The starting design was a 74-residue minibinder that laid its N-terminal loop and second helix against a cyclic nucleotide-binding domain-containing protein from Stenotrophomonas. Every structure and binding outcome here was computed rather than measured.

Target sequence: MKPSITYLHLLRHTPFFASLSTAQLRHAIDHSREWEVAAGTPLLGTATAEGRDDYWVLLDGGWELRYRGQVLRSGHADPGTWFSTTQLGPEPFELVTNAHSYVMQIPAQDMDAMLAQGFDFTARMDAGRALYQRLRDGTRPLTP

Starting binder: SFYDRPRYFLPVESEEELARKRLSPGEREEYLHLARKSLRHVEEDFRKGKISEERYRSARRFIEDIIAALRAKQ

This is the structural model for those sequences.
């Protein structure tokens, strides 16, 4: 029998959460929302008002960010495994899954609190910020 | 709208899948914790008018059935 996959197991294998302790992982679970979504599901776009500054994390599967005529595809192991609208300029955008996916939605206030408490997301957040900076500047990462 | 299409997260996709699994007591408690969390979010979304009554009743019944099955396993 294949053993059951627990949510803690899923998070431990999600690079965004790789530096967190078990207690910190449980905290993140208790202060977030998670969803199972089919391929082609729009998660966030220009018209989104409620929760526009929430953080989104790709736990498994894949998504595409469409911005300024570019398409940036990311899996859960890539720098684009997380997203926040604060990373973009004023131009229209859409974040849409391109595979059956599990995603986590973290309210901005809860993310800020975790950072203030010393939760270490630095490596993944820095990598993502660099990716999104290149996207804003028009420098496109290599396509997969 | 986003709230109309995604499934609320559960550690299993069906009662049938759950019936085939052998869960340690710790895994069972984690599954219950996650299912109860999802039920709270369904209730909150309905209270705030984010989902229809039809979607609320369907999601609530499904999650409650999973919780009942989890409690019955041990």

The binder's loop gathered Phe2, Tyr3, Pro6 and Tyr8 around Trp35 on a target strand. From the second helix, Lys37 and Asp45 formed salt bridges with that strand's Glu34 and Arg33, respectively. Each trial mutated the best design so far, called the reference, and mutations were carried forward only when the variant outranked it.

Trial 1 made F9P in the binder's loop, where Phe9 rested against target Tyr7, Glu34 and Tyr102. It yielded a binder predicted to grip less firmly than the reference. The variant could not be placed reliably. Proline probably sacrificed aromatic packing while restricting the backbone.

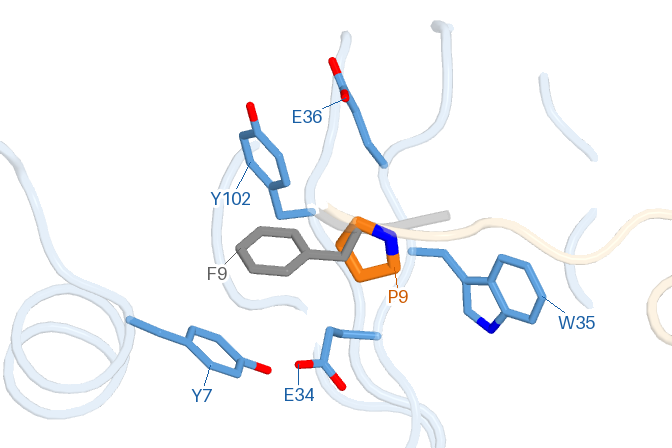
F9P laid onto the reference pose, with the old side chain gray, the new one orange, and target Tyr7, Glu34 and Tyr102 among the residues in blue. In every panel, a dashed line is a polar contact in that particular model; the discussion ignores those that don't recur across predictions.

Trial 2 made R20L in the binder's first helix, where Arg20 had no lasting contact with the target. Predicted binding was essentially unaffected. Leucine made no lasting contact either, which probably explains the indifference.

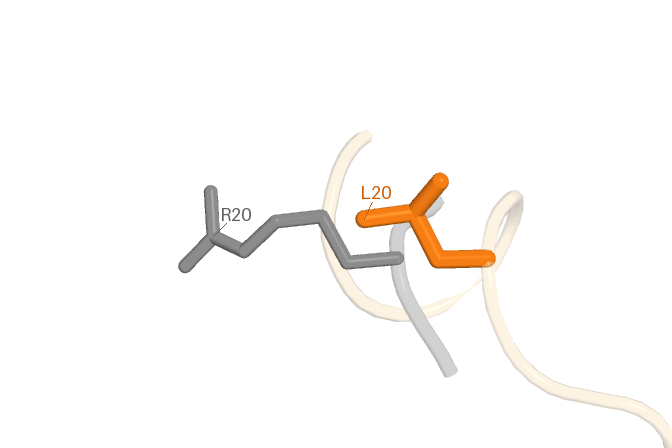
R20L, with no target residue near enough to draw.

Trial 3 tested K37N. Besides pairing with target Glu34, binder Lys37 hydrogen-bonded to the target backbone at Ile29 and Ser32. The mutation was a predicted setback. Asparagine only grazed target Ile29 and Asp30, and the binder shifted. A short, neutral side chain apparently could not replace lysine's reach and charge.

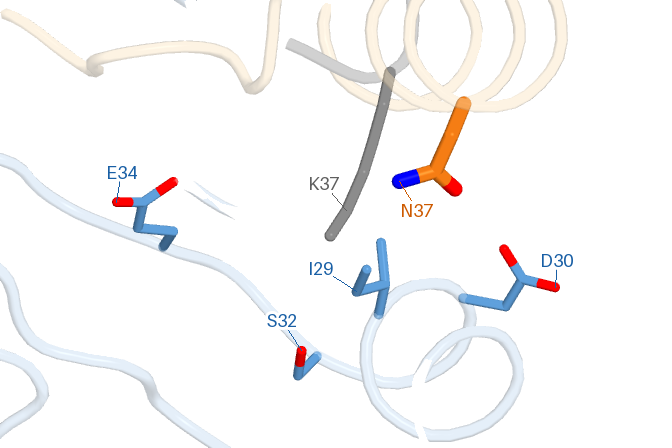
K37N beside target Ile29, Asp30, Ser32 and Glu34.

Trial 4 examined D45S, at the binder aspartate paired with target Arg33. Modelled binding was greatly diminished, and no dependable placement emerged. Serine cannot form a salt bridge, suggesting that the charge pair helped seat the helix.

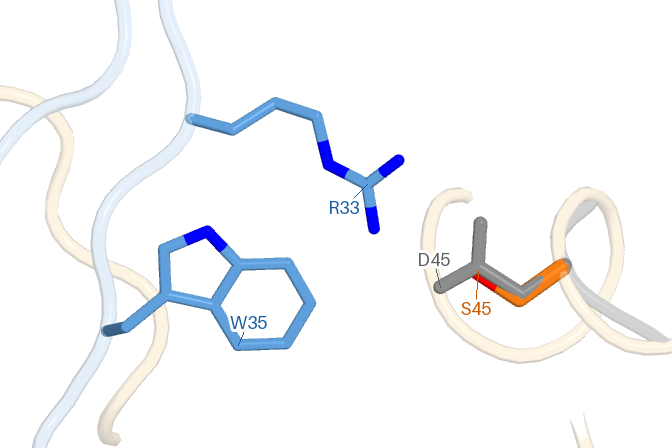
D45S laid onto the reference pose, near target Arg33 and Trp35.

Trial 5 made F62R in the binder's third helix, where Phe62 had no persistent target contact. The predicted consequence was strengthened binding, and the variant became the reference. Arginine only brushed target Glu36. Attraction to that acid may have helped, though so faint a contact leaves the gain largely unexplained.

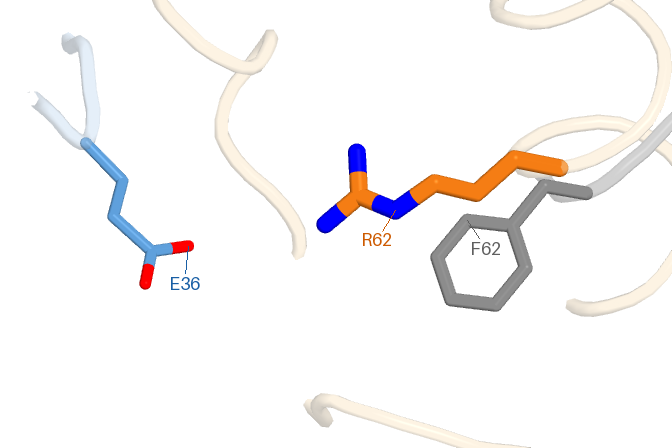
F62R near target Glu36.

Trial 6 tested K37L, replacing the lysine that linked the binder to target Ile29, Ser32 and Glu34. This variant was predicted to bind far less tightly than the reference. Leucine leaned on Ile29 but could make none of the polar bonds. The binder moved, and its Arg7 lost a backbone hydrogen bond to target Glu36 while gaining a salt bridge to Glu34. As with K37N, losing lysine's charged tip seemed to unseat the binder.

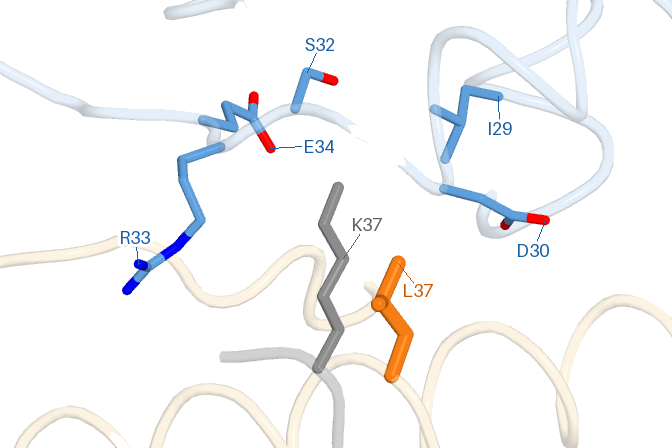
K37L among target Ile29, Asp30, Ser32, Arg33 and Glu34.

Trial 7 made R5N in the binder's loop, where Arg5 skimmed target Gly40 and Pro42. It yielded a binder expected to grip about as firmly as the reference. Asparagine found no regular partner, while binder Glu44 gained a salt bridge to target Arg33. The arginine's light contacts probably contributed little.

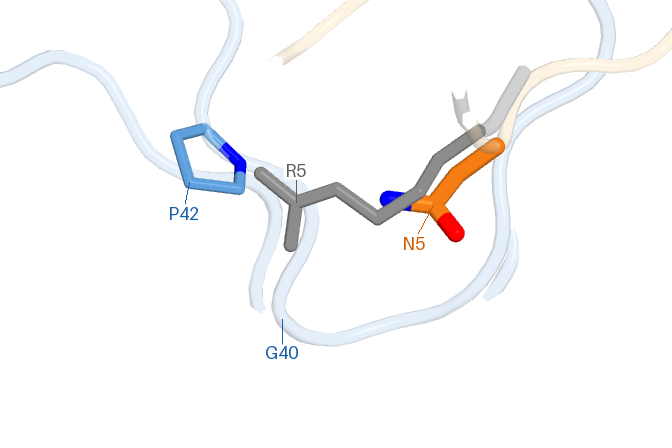
R5N near target Gly40 and Pro42.

Trial 8 tested D45N, turning the binder acid opposite target Arg33 into an amide. Predicted binding suffered badly, and the binder's position was uncertain. Asparagine nearly matches aspartate in size and shape, so this comparison pointed to the negative charge as the feature that mattered.

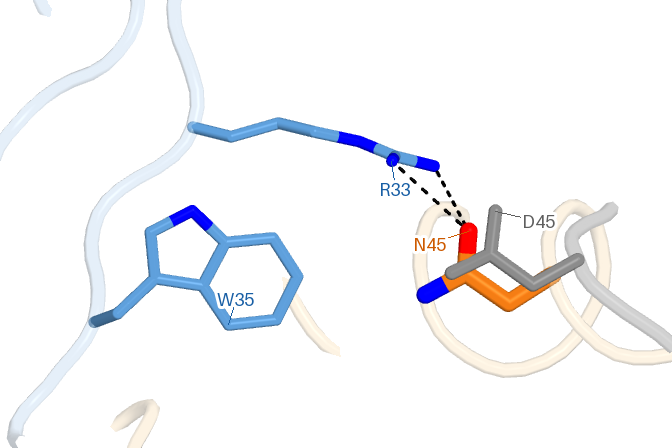
D45N beside target Arg33 and Trp35.

Trial 9 made P6A, where binder Pro6 lay against target Trp35 and Val37. It was a predicted improvement and was carried forward with F62R. Alanine kept only the Trp35 contact, and binder Lys50 no longer sat near the similarly charged target Arg33. Freeing the loop from proline's ring may have helped, but the contacts did not settle the reason.

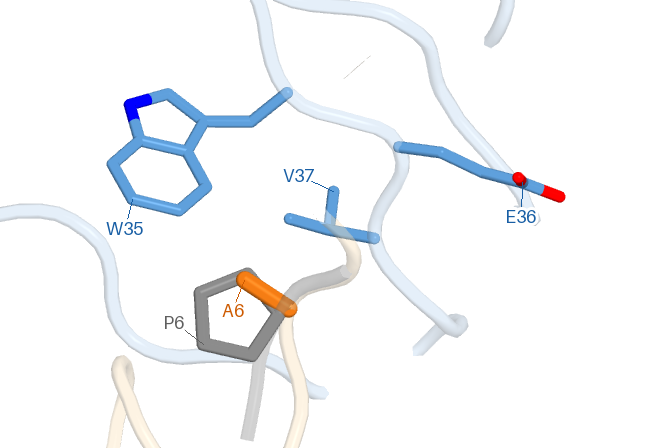
P6A beside target Trp35, Glu36 and Val37.

Trial 10 combined Y3L, R5Q, L23F and D45Y. Binder Tyr3 had touched target Trp35, Arg5 had engaged target Gly40 and Thr41, Leu23 had grazed target Ser4, and Asp45 had paired with target Arg33. Computed binding was sharply diminished. Leu3 still met Trp35, Gln5 kept only Thr41, and Phe23 had no stable partner. Tyr45 hydrogen-bonded to Arg33 and lay against it and Trp35. The missing salt bridge was a plausible cause, although the mutations were not separated.

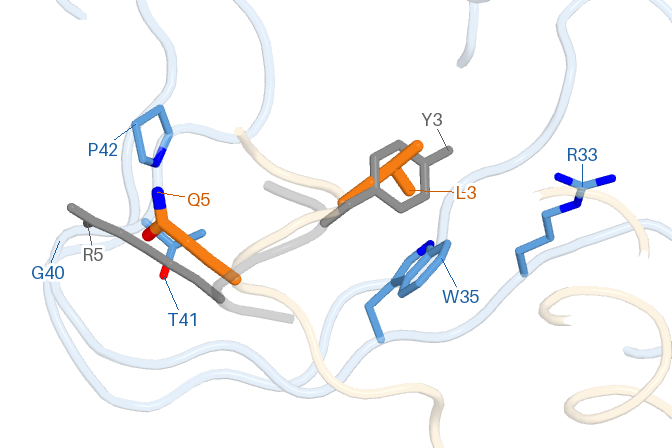
R5Q and Y3L, with target Arg33, Trp35, Gly40, Thr41 and Pro42.

Trial 11 applied F9P to the updated reference, whose Phe9 still touched target Tyr7, Glu34 and Tyr102. The predicted consequence was weakened binding. In a shifted pose, proline reached Tyr7 and Glu34 but missed Tyr102, which also lost its hydrogen bond with binder Glu13. Proline again seemed a poor substitute for the large ring.

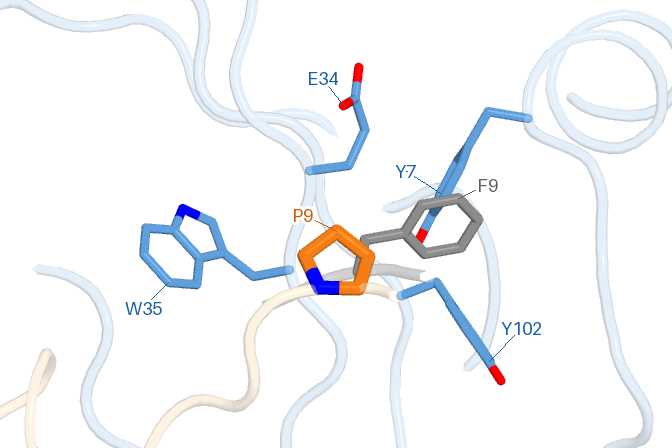
F9P beside target Tyr7, Glu34, Trp35 and Tyr102.

Trial 12 made Y8Q, where binder Tyr8 rested on target Trp35. Taken alone, this mutation was expected to make binding less tight. Glutamine still touched Trp35 and added hydrogen bonds to target Arg33 and the Glu34 backbone, while binder Glu13 lost its bond to target Tyr102. New hydrogen bonds must repay the cost of displacing water, and these may not have made up for the aromatic ring.

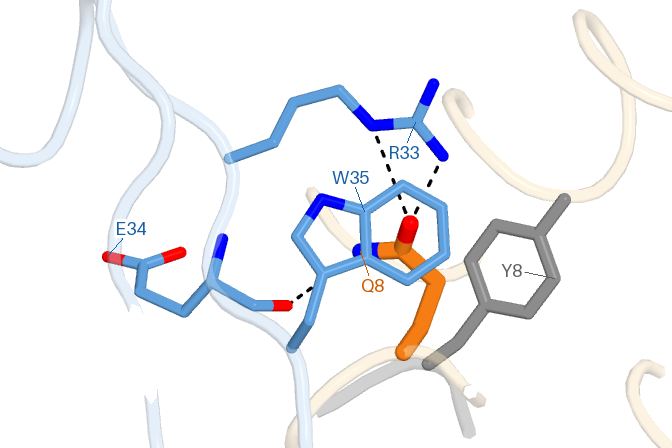
Y8Q beside target Arg33, Glu34 and Trp35.

Trial 13 combined A6V, E13K, K50R and R62H. Binder Ala6 had touched target Trp35, and Glu13 had hydrogen-bonded to target Tyr102 while sitting near target Glu36. Binder Lys50 had paired with target Glu50, and Arg62 had brushed Glu36. The set yielded a binder predicted to grip more firmly, which became the reference. Val6 kept Trp35, Lys13 formed a salt bridge with Glu36, Arg50 kept Glu50 but approached target Arg33, and His62 made no lasting contact. Turning repulsion into attraction at binder position 13 is an appealing explanation, but no variant isolated it.

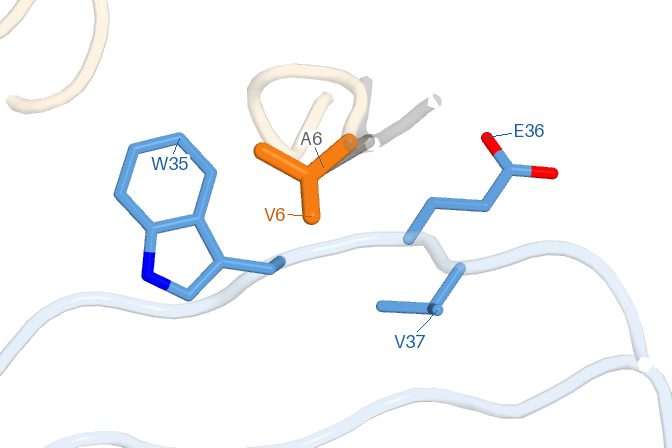
A6V beside target Trp35, Glu36 and Val37.

Trial 14 combined Y8L, F9H, K21Y and D45Q. Binder Tyr8 had met target Trp35, Phe9 had touched target Glu34 and Tyr102, Lys21 had skimmed target Ser4, and Asp45 had paired with target Arg33. Predicted binding suffered heavily. Leu8 retained Trp35, His9 added target Tyr7, Trp35 and a backbone bond to Glu34, and Tyr21 reached target Lys2 and Pro3. Gln45, however, lost hold of Arg33. That loss may have outweighed the added contacts, though the other mutations could share the blame.

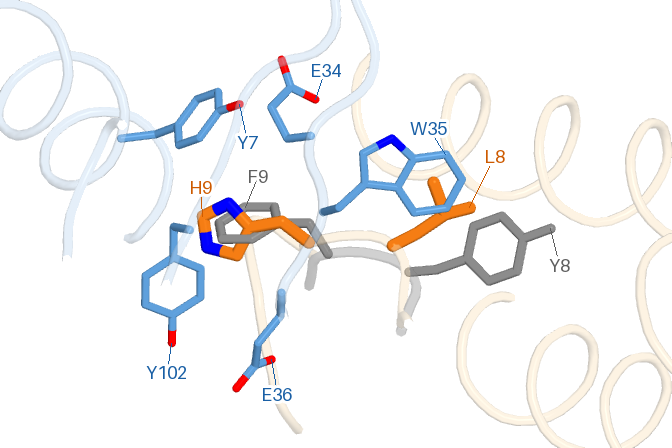
F9H and Y8L, with target Tyr7, Glu34, Trp35, Glu36 and Tyr102.

Trial 15 combined Y3I, R5H, R7H and E30K. Binder Tyr3 had touched target Trp35, Arg5 had engaged target Thr41 and Pro42, and Arg7 had shared a backbone hydrogen bond with target Glu36. Binder Glu30, on the second helix, had lain against target Thr6 and Tyr7 and bonded to the backbone of Tyr7 and Leu8. The set was a large predicted setback. Ile3 and His7 preserved their contacts, but His5 only grazed the target. Lys30 touched Leu8, lost the backbone bonds and sat near target Arg26. Repulsion there may have contributed, though E30K was not tested alone.

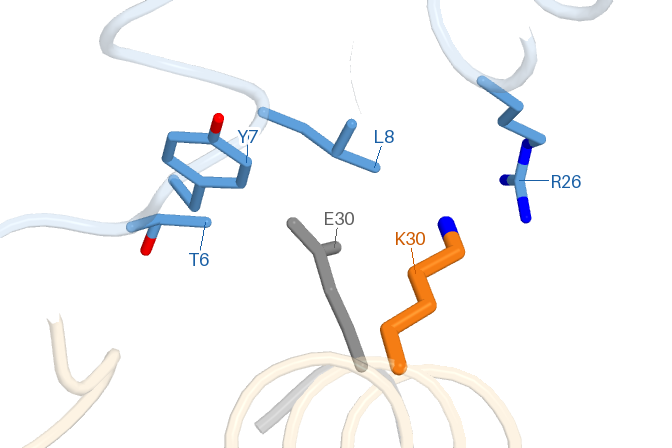
E30K near target Thr6, Tyr7, Leu8 and Arg26.

Trial 16 examined E30Q, at the same binder glutamate facing target Thr6, Tyr7 and Leu8. Modelled binding was about unchanged. Glutamine kept the hydrogen bond to the Tyr7 backbone and rested on Leu8, suggesting that a neutral hydrogen-bond acceptor was sufficient here.

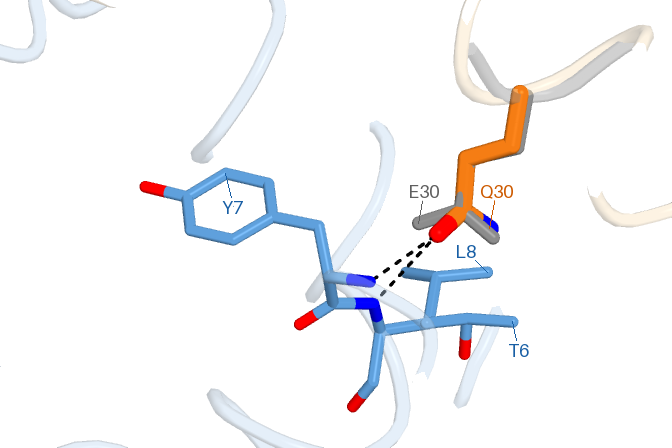
E30Q beside target Thr6, Tyr7 and Leu8.

Trial 17 made R7N, where binder Arg7 bonded backbone to backbone with target Glu36. The predicted consequence was roughly preserved binding, so the reference stayed. Asparagine kept that bond and nestled against Glu36. The swap was probably tolerated because the bond used only main-chain atoms.

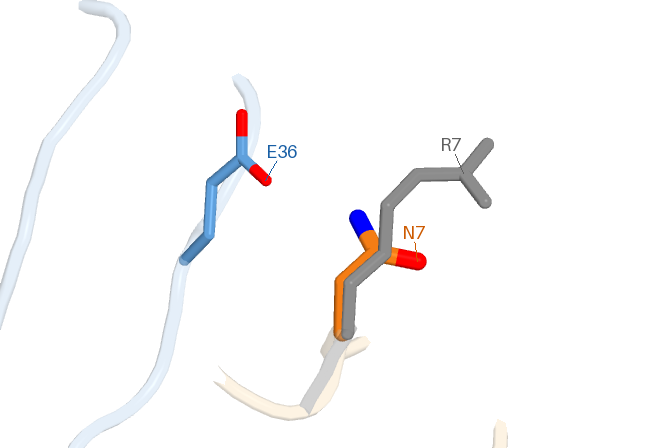
R7N beside target Glu36.

The best design overall came from trial 13 and differed from the start by P6V, E13K, K50R and F62H. It had a confidently modelled interface and was predicted to bind far better than the starting design.

Final binder: SFYDRVRYFLPVKSEEELARKRLSPGEREEYLHLARKSLRHVEEDFRKGRISEERYRSARRHIEDIIAALRAKQ

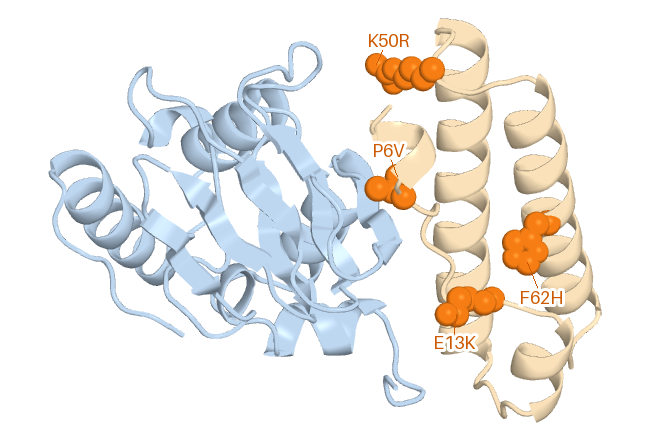
The final complex, with the target pale blue, the binder pale orange, and side chains that differ from the start as orange spheres.

Against this target, the predictions favored a binder that matched the strand from Arg33 to Glu36. The clearest preferences were an acid at binder position 45, facing target Arg33, and a long, positive lysine at 37, reaching target Glu34 and the nearby backbone. They also favored aromatic and nonpolar side chains around target Trp35, supplied by binder Phe2, Tyr3, Val6 and Tyr8, with Phe9 against target Tyr102. A positive residue near target Glu36, such as binder Lys13, appeared useful, though that evidence was indirect. Binder position 30 accepted glutamate or glutamine for bonding to the target backbone, and positions 5, 7 and 20 each tolerated a substitution. The changes to avoid, by these predictions, were removing the binder's charge at 37 or 45, placing proline at 9 or glutamine at 8, and possibly putting a positive charge at 30.